The target is a SpoIIAA-like protein from Flavobacteriaceae, with this sequence: MRFEESIYFSLLPHNKLEFSFGNYYLFDNFVISELHEGIHFDWDKILEVIGALIDYYGEQIEIAYISNRVDSYSLEPQLWHKFHEEFDFIVAIATVAYNDFGYYTASIEKQFAQISLKRCEELPEAMDWVKNLKEFRRN

The starting design is an 87-residue minibinder: GSELKELLEEYLEIRDRLTPRELLMAMHYLITTFYAALPGEVFTEEEIKRMEEIYEAAKRGEMSYEEAVEKLEEMIEQAKEFVKENS

This is the structural model for those sequences.
């Protein structure tokens, strides 16, 4: 389910960032990404997003990242290694997959992620996981 | 390692249930994962560059997804042979 079609769109304060390649919904300590169908999420796009997230959150705030994969897109999974080498403010990843492709790509990315990655089947599951993760890291 | 074998086996289990577009994207994921983990051991830099050209041509509509999948099947067979020989 798209975030804007979910009950959370009306219930939870957020800001929206629009890119040519997808949308990001920004919360106090996590983001939801919804990249457009068929996009290849390369390093240049990743840097564009990272710049915007740093501008919004600052480098001192640790956040979780929810990839809501309503549309099918690709990335180079090895880029997670490069990202973790250069940036450390994203501390956990949840992927919400709705089909075999989404599940498969999340499995590949988990092999490359050096932080917690949770594969989820629906948006509430991911949001609950992020909430509980924050309890463990902050308290 | 065994992680590449598991990813290949999962791909093979699901590939027949994917649309041509999704299949091409899954092939791209798998091939780039092998190259990243084992640079130059399964695929040459030239083969990766050609794969990217095919992938981009399909995304631009210059080639059908089915045609692009067909062109990348040999690279999947190379990955399968590598896993078989190193299992």
């Amino acid at each position: 389910m798209r975030f804007e079609e979910s009950i959370y769109f009306s219930l939870l304060p957020h800001n929206k960032l629009e890119f040519s390649f997808g949308n990001y919904y920004l919360f106090d300590n996590f983001v939801i990404s919804e990249l457009h169908e068929g996009i290849h999420f390369d390093w240049d796009k990743i840097l564009e997003v990272i710049g915007a997230l740093i501008d919004y959150y600052g480098e001192q705030i640790e956040i979780a990242y929810i990839s809501n994969r309503v549309d099918s897109y690709s990335l180079e999974p090895q880029l997670w290694h490069k990202f973790h080498e250069e940036f450390d403010f994203i501390v956990a990843i949840a992927t919400v997959a709705y089909n075999d492709f989404g599940y498969y790509t999340a499995s590949i990315e988990k092999q490359f992620a050096q932080i917690s990655l949770k594969r989820c089947e629906e948006l509430p599951e991911a949001m609950d996981w992020v909430k509980n993760l924050k309890e463990f890291r902050r308290n | 390692g065994s992680e590449l074998k598991e990813l290949l086996e999962e791909y093979l289990e699901i590939r027949d249930r994917l649309t041509p577009r999704e299949l091409l994207m899954a092939m791209h994921y798998l091939i780039t994962t092998f190259y990243a983990a084992l640079p130059g051991e399964v695929f040459t830099e030239e083969e990766i560059k050609r794969m990217e050209e095919i992938y981009e041509a399909a995304k631009r509509g210059e080639m059908s997804y089915e045609e692009a999948v067909e062109k990348l099947e040999e690279m999947i067979e190379q990955a399968k042979e590598f896993v078989k020989e190193n299992s």

The site combines helices and loops. One target helix presents Asp100, Phe101, Tyr104, Ile108, Gln111 and Phe112, a largely hydrophobic surface. Beside it lie the target's stretch from Ser72 to Gln78, which includes the acidic Glu76, and its loop from Glu37 to His40. The binder lays helix 1 along the target helix and helix 2 across the middle of the site, with helix 3 near the loops. All structures and binding outcomes described here are computed rather than measured. Each variant is made from the working design, the best one so far, and compared with it.

The substitution Y11L improves predicted binding. Tyr11, on binder helix 1, rests against the target's Tyr104, and leucine keeps that contact with a smaller, aliphatic side chain. An aromatic ring therefore seems unnecessary here, although the contacts do not show why leucine should do better. The variant becomes the working design.

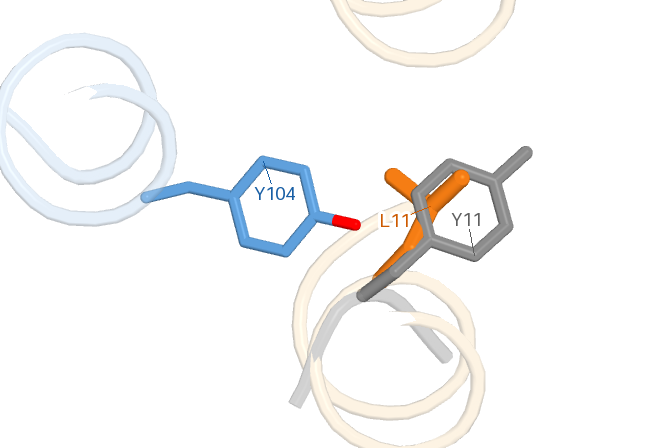
Y11L beside target Tyr104, with the old side chain in gray, the new one in orange and the target in blue. Dashes in these pictures mark polar contacts in a single prediction; some don't hold up in repeat predictions, and the text doesn't count them.

A26Q, in helix 2, brings a large predicted loss. The binder's Ala26 fits its methyl group against the target's Phe101 and Tyr104, whereas the glutamine variant cannot be placed reliably on the target. The likely reason is that the two rings leave too little room for a long, polar side chain. Ala26 stays.

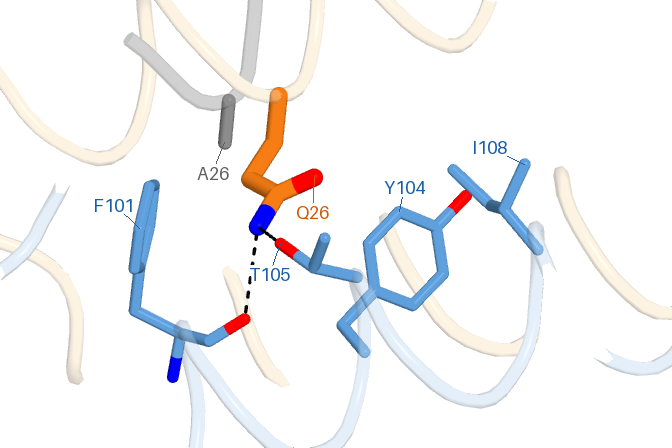
A26Q with target Phe101, Tyr104, Thr105 and Ile108.

One turn earlier on that helix, E22A underperforms in silico. Both the binder's Glu22 and the alanine replacing it touch the target's Phe101, so no lost partner accounts for the result. Glutamate has two methylene groups beneath its charge, and these may cover the ring better than a single methyl can. The working design keeps Glu22.

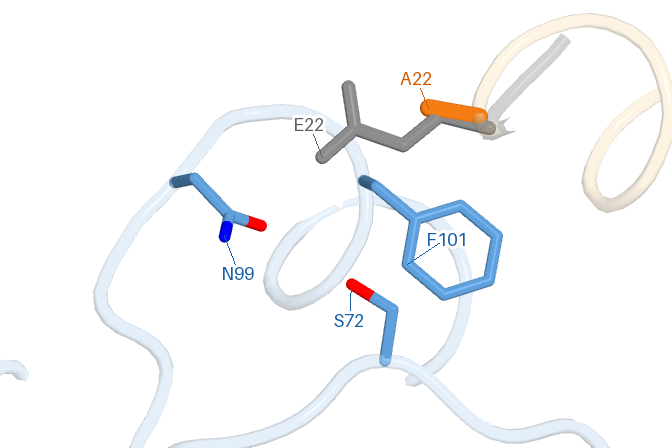
E22A with target Ser72, Asn99 and Phe101.

A37L and E52R, made together, are expected to help. On helix 2, Ala37 has no consistent partner, while leucine reaches the target's Phe112. On helix 3, Glu52 also lacks a stable contact, while arginine forms a salt bridge with the target's Glu76. Elsewhere, binder Tyr29 gains packing against target Glu109, and binder Tyr55 gains a hydrogen bond to target Ser74. Added hydrophobic contact and complementary charge are both plausible benefits, but their shares cannot be separated. Both substitutions are carried forward.

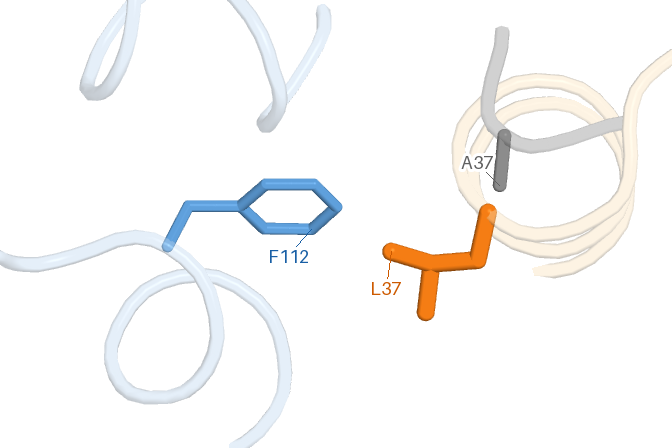
A37L with target Phe112.

With R21Q, predicted binding is improved. Arg21, on binder helix 2, forms a salt bridge with the target's Glu37 and a hydrogen bond to the backbone of its Ser72. Glutamine gives up both and only grazes target Glu37 and Gly38, so the contacts do not explain the gain. One possibility is that arginine's interactions fail to repay the cost of immobilizing it and stripping away its water. Gln21 joins the working design.

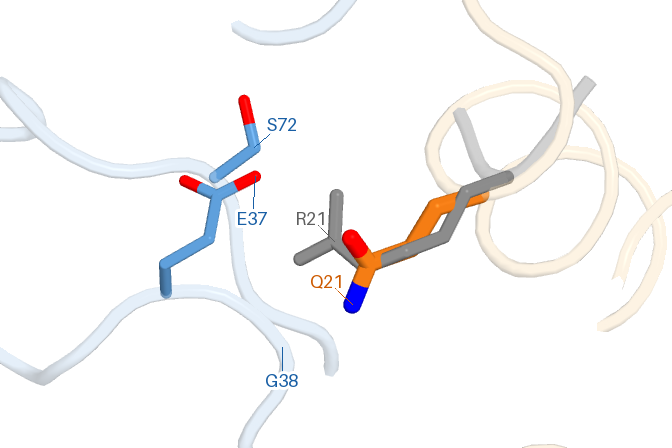
R21Q with target Glu37, Gly38 and Ser72.

H28E is predicted to be harmful. His28, on binder helix 2, lightly touches the target's His40 and Glu76, and glutamate makes only marginal contact with target Ser74. Little packing is at stake, which points toward charge: a carboxylate here may be repelled by the target's Glu76. His28 is retained.

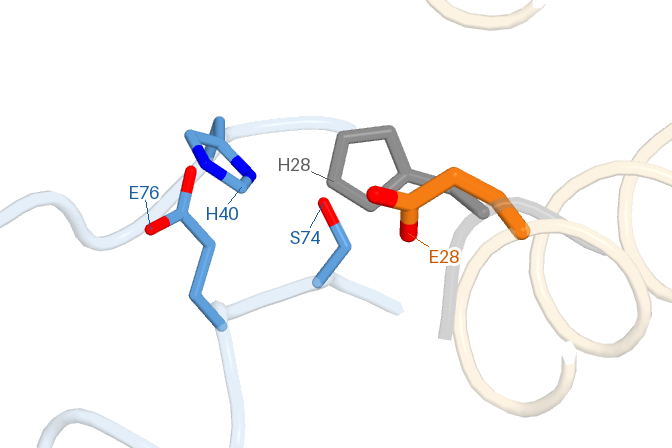
H28E with target His40, Ser74 and Glu76.

The M25L variant underperforms in silico. From helix 2, the binder's Met25 spans the target's Ser72, Tyr73, Ser74 and Phe101, but leucine reaches only the last two. Although both side chains are hydrophobic, methionine is longer and unbranched, which probably lets it follow the target loop more closely. Methionine remains in place.

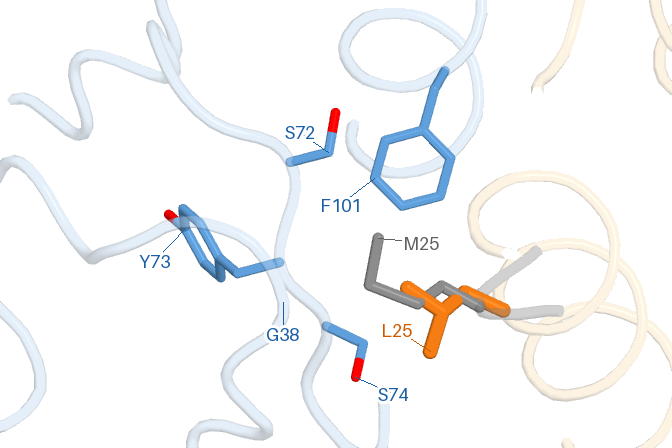
M25L with target Gly38, Ser72, Tyr73, Ser74 and Phe101.

In helix 3, K59Q gives a predicted gain. The binder's Lys59 merely brushes the target's Gly38, Ile39 and His40, whereas glutamine makes a hydrogen bond to the backbone of that glycine. Binder His28 also settles against target Glu76. A neutral amide seems better matched to this loop's backbone than a long, charged side chain, and Gln59 is adopted.

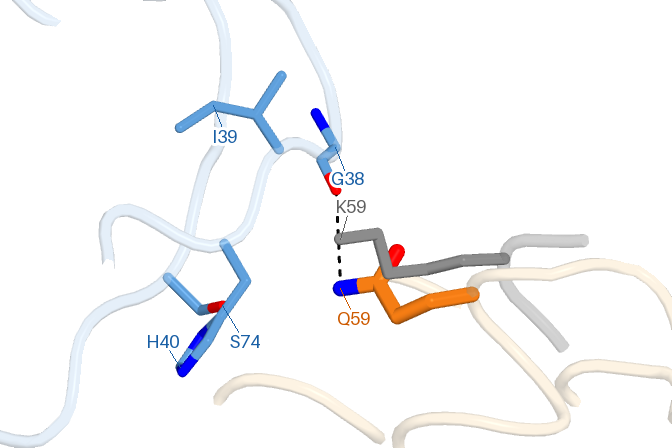
K59Q with target Gly38, Ile39, His40 and Ser74.

Combining L7F with A26R sharply reduces predicted binding. In the working design, Leu7 on helix 1 lies against the target's Ile108 and has a backbone hydrogen bond with its Tyr104, while binder Ala26 sits against target Phe101 and Tyr104. The variant has no dependable binding arrangement to inspect. Crowding at position 26 would agree with A26Q, but the larger ring at position 7 may contribute too. Neither substitution is kept.

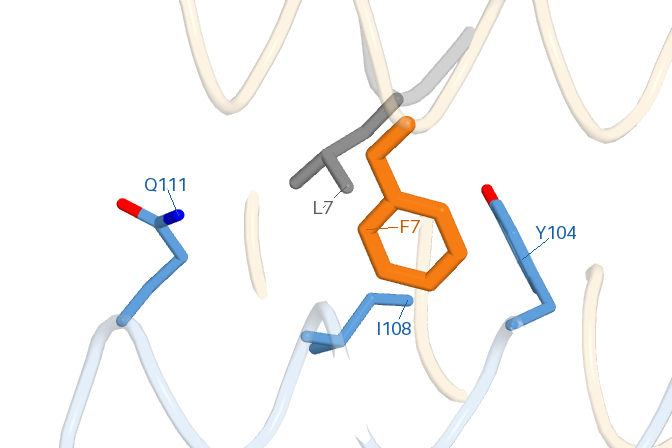
L7F, with the variant laid onto the earlier design's pose, beside target Tyr104, Ile108 and Gln111.

The variant carrying Y29A and Y55H outperforms the working design in silico. Tyr29, on binder helix 2, touches the target's Ser74, Leu75, Pro77, Thr105, Ile108 and Glu109, with hydrogen bonds to Glu109 and the Leu75 backbone. Alanine retains only the Pro77 contact. On helix 3, Tyr55 leans on target His40 and hydrogen-bonds to target Ser74, while histidine scarcely reaches either.

New contacts appear elsewhere: binder Leu7 meets target Ser107, binder Glu22 meets target Ser72, and binder His28 hydrogen-bonds to target Glu76. Removing bulk may let the binder seat better as a whole, though neither substitution can be credited alone. Both enter the working design.

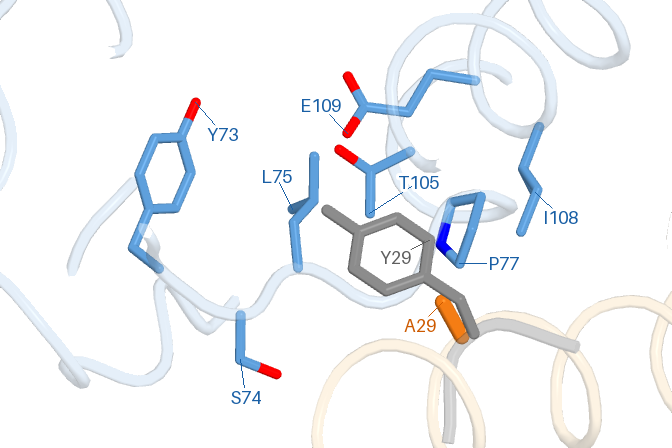
Y29A with target Tyr73, Ser74, Leu75, Pro77, Thr105, Ile108 and Glu109.

L8S with L37M leaves predicted binding essentially unchanged. Position 8, on binder helix 1, only skims the target's Tyr104 as either leucine or serine. Methionine at binder position 37 preserves the contact with target Phe112 and adds one with target Gln111. This suggests that either hydrophobic side chain can serve there, unless the two substitutions offset each other. The working design keeps both leucines.

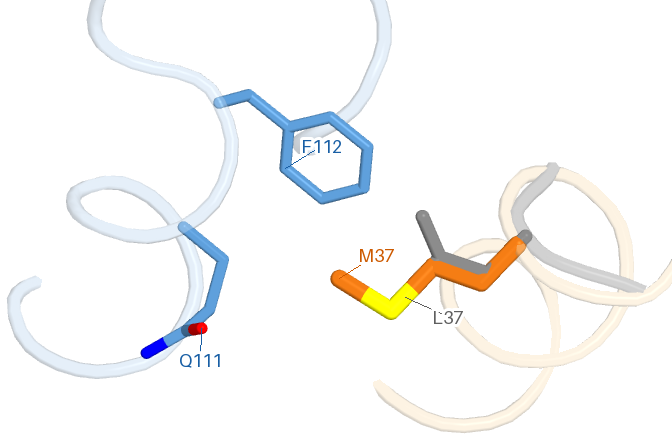
L37M with target Gln111 and Phe112.

R17E, in helix 1, is predicted to be harmless, with no clear gain either. The binder's Arg17 forms a salt bridge with the target's Asp100, and glutamate leaves only a glancing contact. Since even reversing the charge makes little difference, this pair probably contributes little, perhaps because water screens it. Arg17 stays.

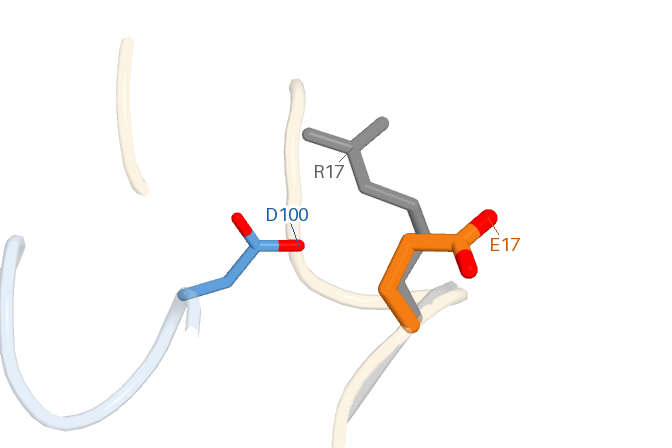
R17E with target Asp100.

T33Y is expected to hurt. Thr33, on binder helix 2, nestles against the target's Ile108 and Phe112. Tyrosine keeps both and adds packing and a hydrogen bond with target Gln111, while binder Leu7 gains packing on target Tyr104. Its neighbors on helix 2 pay a price, however: Ala29 loses target Pro77, Thr32 loses its hydrogen bond to target Gln78, and Leu37 loses target Phe112. The large ring appears to disturb the fit of the surrounding helix, and threonine is retained.

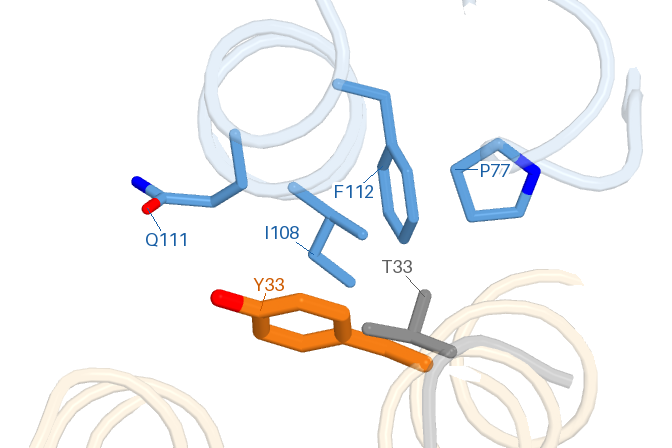
T33Y with target Pro77, Ile108, Gln111 and Phe112.

L8P performs about as well as the working design in silico. Proline, like leucine, hardly touches the target's Tyr104. Binder Ser2 gains hydrogen bonds with target Ser107 and Gln111, and binder Met25 reaches target Gly38. In exchange, the binder's Glu3, Leu7 and Thr32 lose contacts with the target's Gln111, Ser107 and Gln78, respectively. Proline usually strains a helix, but here the rearrangements seem to balance. It is not carried forward.

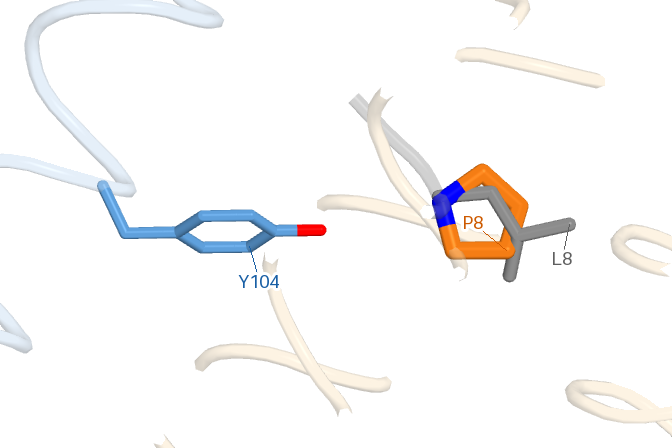
L8P with target Tyr104.

L11Y restores the starting residue, and predicted binding is about unchanged. Either side chain lies against the target's Tyr104. With tyrosine, binder Met25 gains contact with target Gly38, while binder Thr32 loses its hydrogen bond to target Gln78. Leucine's earlier advantage does not recur, so it may depend on the rest of the sequence. Leu11 remains.

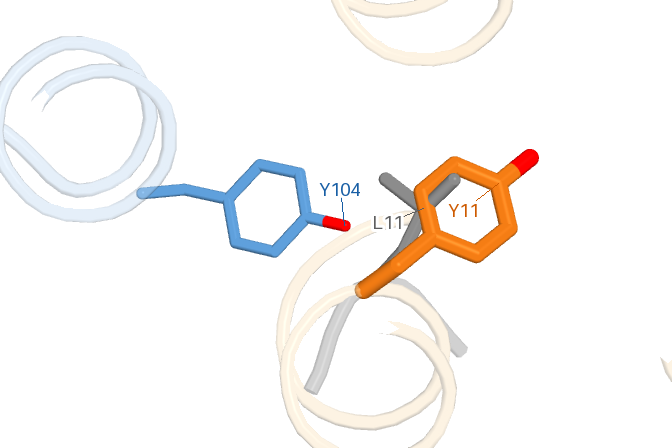
L11Y with target Tyr104.

Pairing E10N with A26R produces a predicted loss. On helix 1, Glu10 rests on the target's Tyr104, whereas asparagine only brushes its Asp100 and Phe101. Arginine at binder position 26 keeps alanine's contact with target Phe101 but leaves Tyr104, forming a salt bridge with target Glu37 and a hydrogen bond to target Ser72. The whole binder shifts, and helix 1 trades contacts, losing the backbone hydrogen bond between its Leu7 and target Tyr104. Arginine is again not tested alone, but the shift fits a shortage of space at position 26. Both substitutions are set aside.

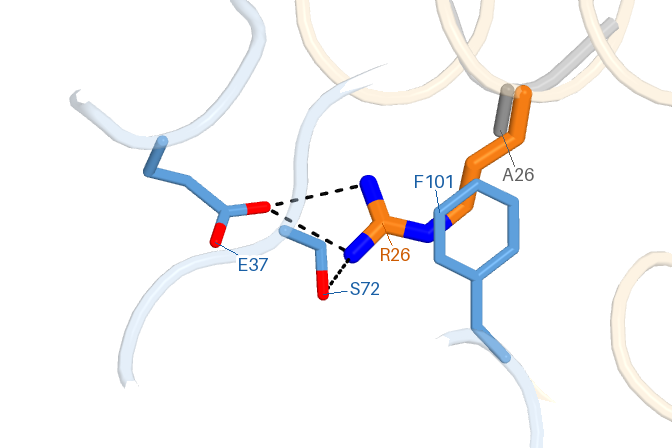
A26R, with the old binder laid onto the new pose, beside target Glu37, Ser72 and Phe101.

M25G and T32R, both in helix 2, together reduce predicted binding. Glycine replaces methionine's broad packing with faint contacts to the target's Ser74 and Phe101. Arginine lies along target Glu76, Pro77 and Gln78 but lacks threonine's hydrogen bond to Gln78. The binder's Gln21 and Ala29 gain contacts, while its Thr33, Ala36 and Leu37 lose their hold on target Ile108, Gln78 and Phe112, respectively. A cost from removing methionine would agree with M25L, though arginine's bulk may also matter. Neither is adopted.

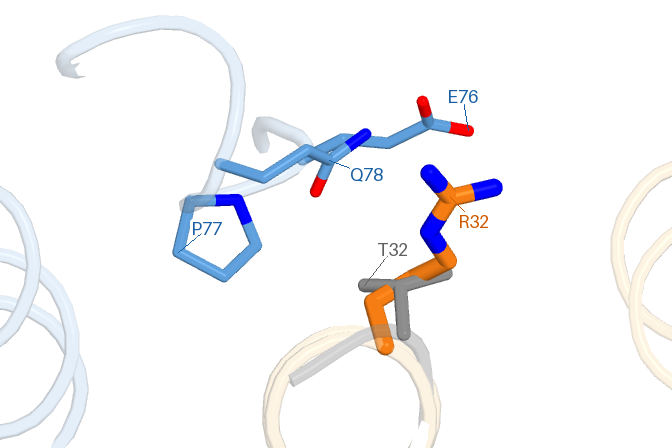
T32R with target Glu76, Pro77 and Gln78.

The best design overall carries Y11L, R21Q, Y29A, A37L, E52R, Y55H and K59Q. It far outperforms the starting design in silico, and its interface is modelled with confidence. Its sequence is: GSELKELLEELLEIRDRLTPQELLMAMHALITTFYALLPGEVFTEEEIKRMREIHEAAQRGEMSYEEAVEKLEEMIEQAKEFVKENS

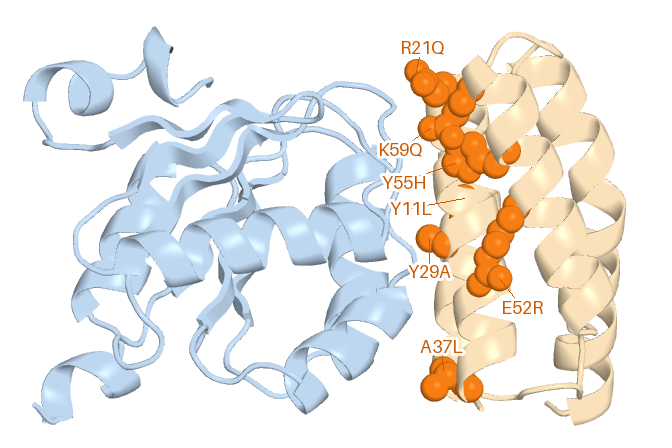
The final complex, with the target in pale blue, the binder in pale orange and the side chains that differ from the start as orange spheres.

For this target, the predictions favor a binder whose helix 2 carries the interface and fits it closely. That means a small Ala26 against target Phe101 and Tyr104, a flexible Met25 along target Ser72 to Ser74, Glu22 over target Phe101, and a compact Thr33 against target Ile108 and Phe112. A small residue at binder position 29 and a hydrophobic one at 37 are also favored, though each is supported only as part of a pair. Helix 1 covers the surface around target Tyr104 and appears tolerant at its positions 8, 11 and 17.

Toward the loops, the predictions favor neutral glutamines at binder positions 21 and 59, with His28 and Arg52 as partners for the target's Glu76. They argue against an acidic residue at binder position 28, shorter side chains at 22 or 25, and bulk at 26 or 33, where new local contacts can come at the expense of the overall fit.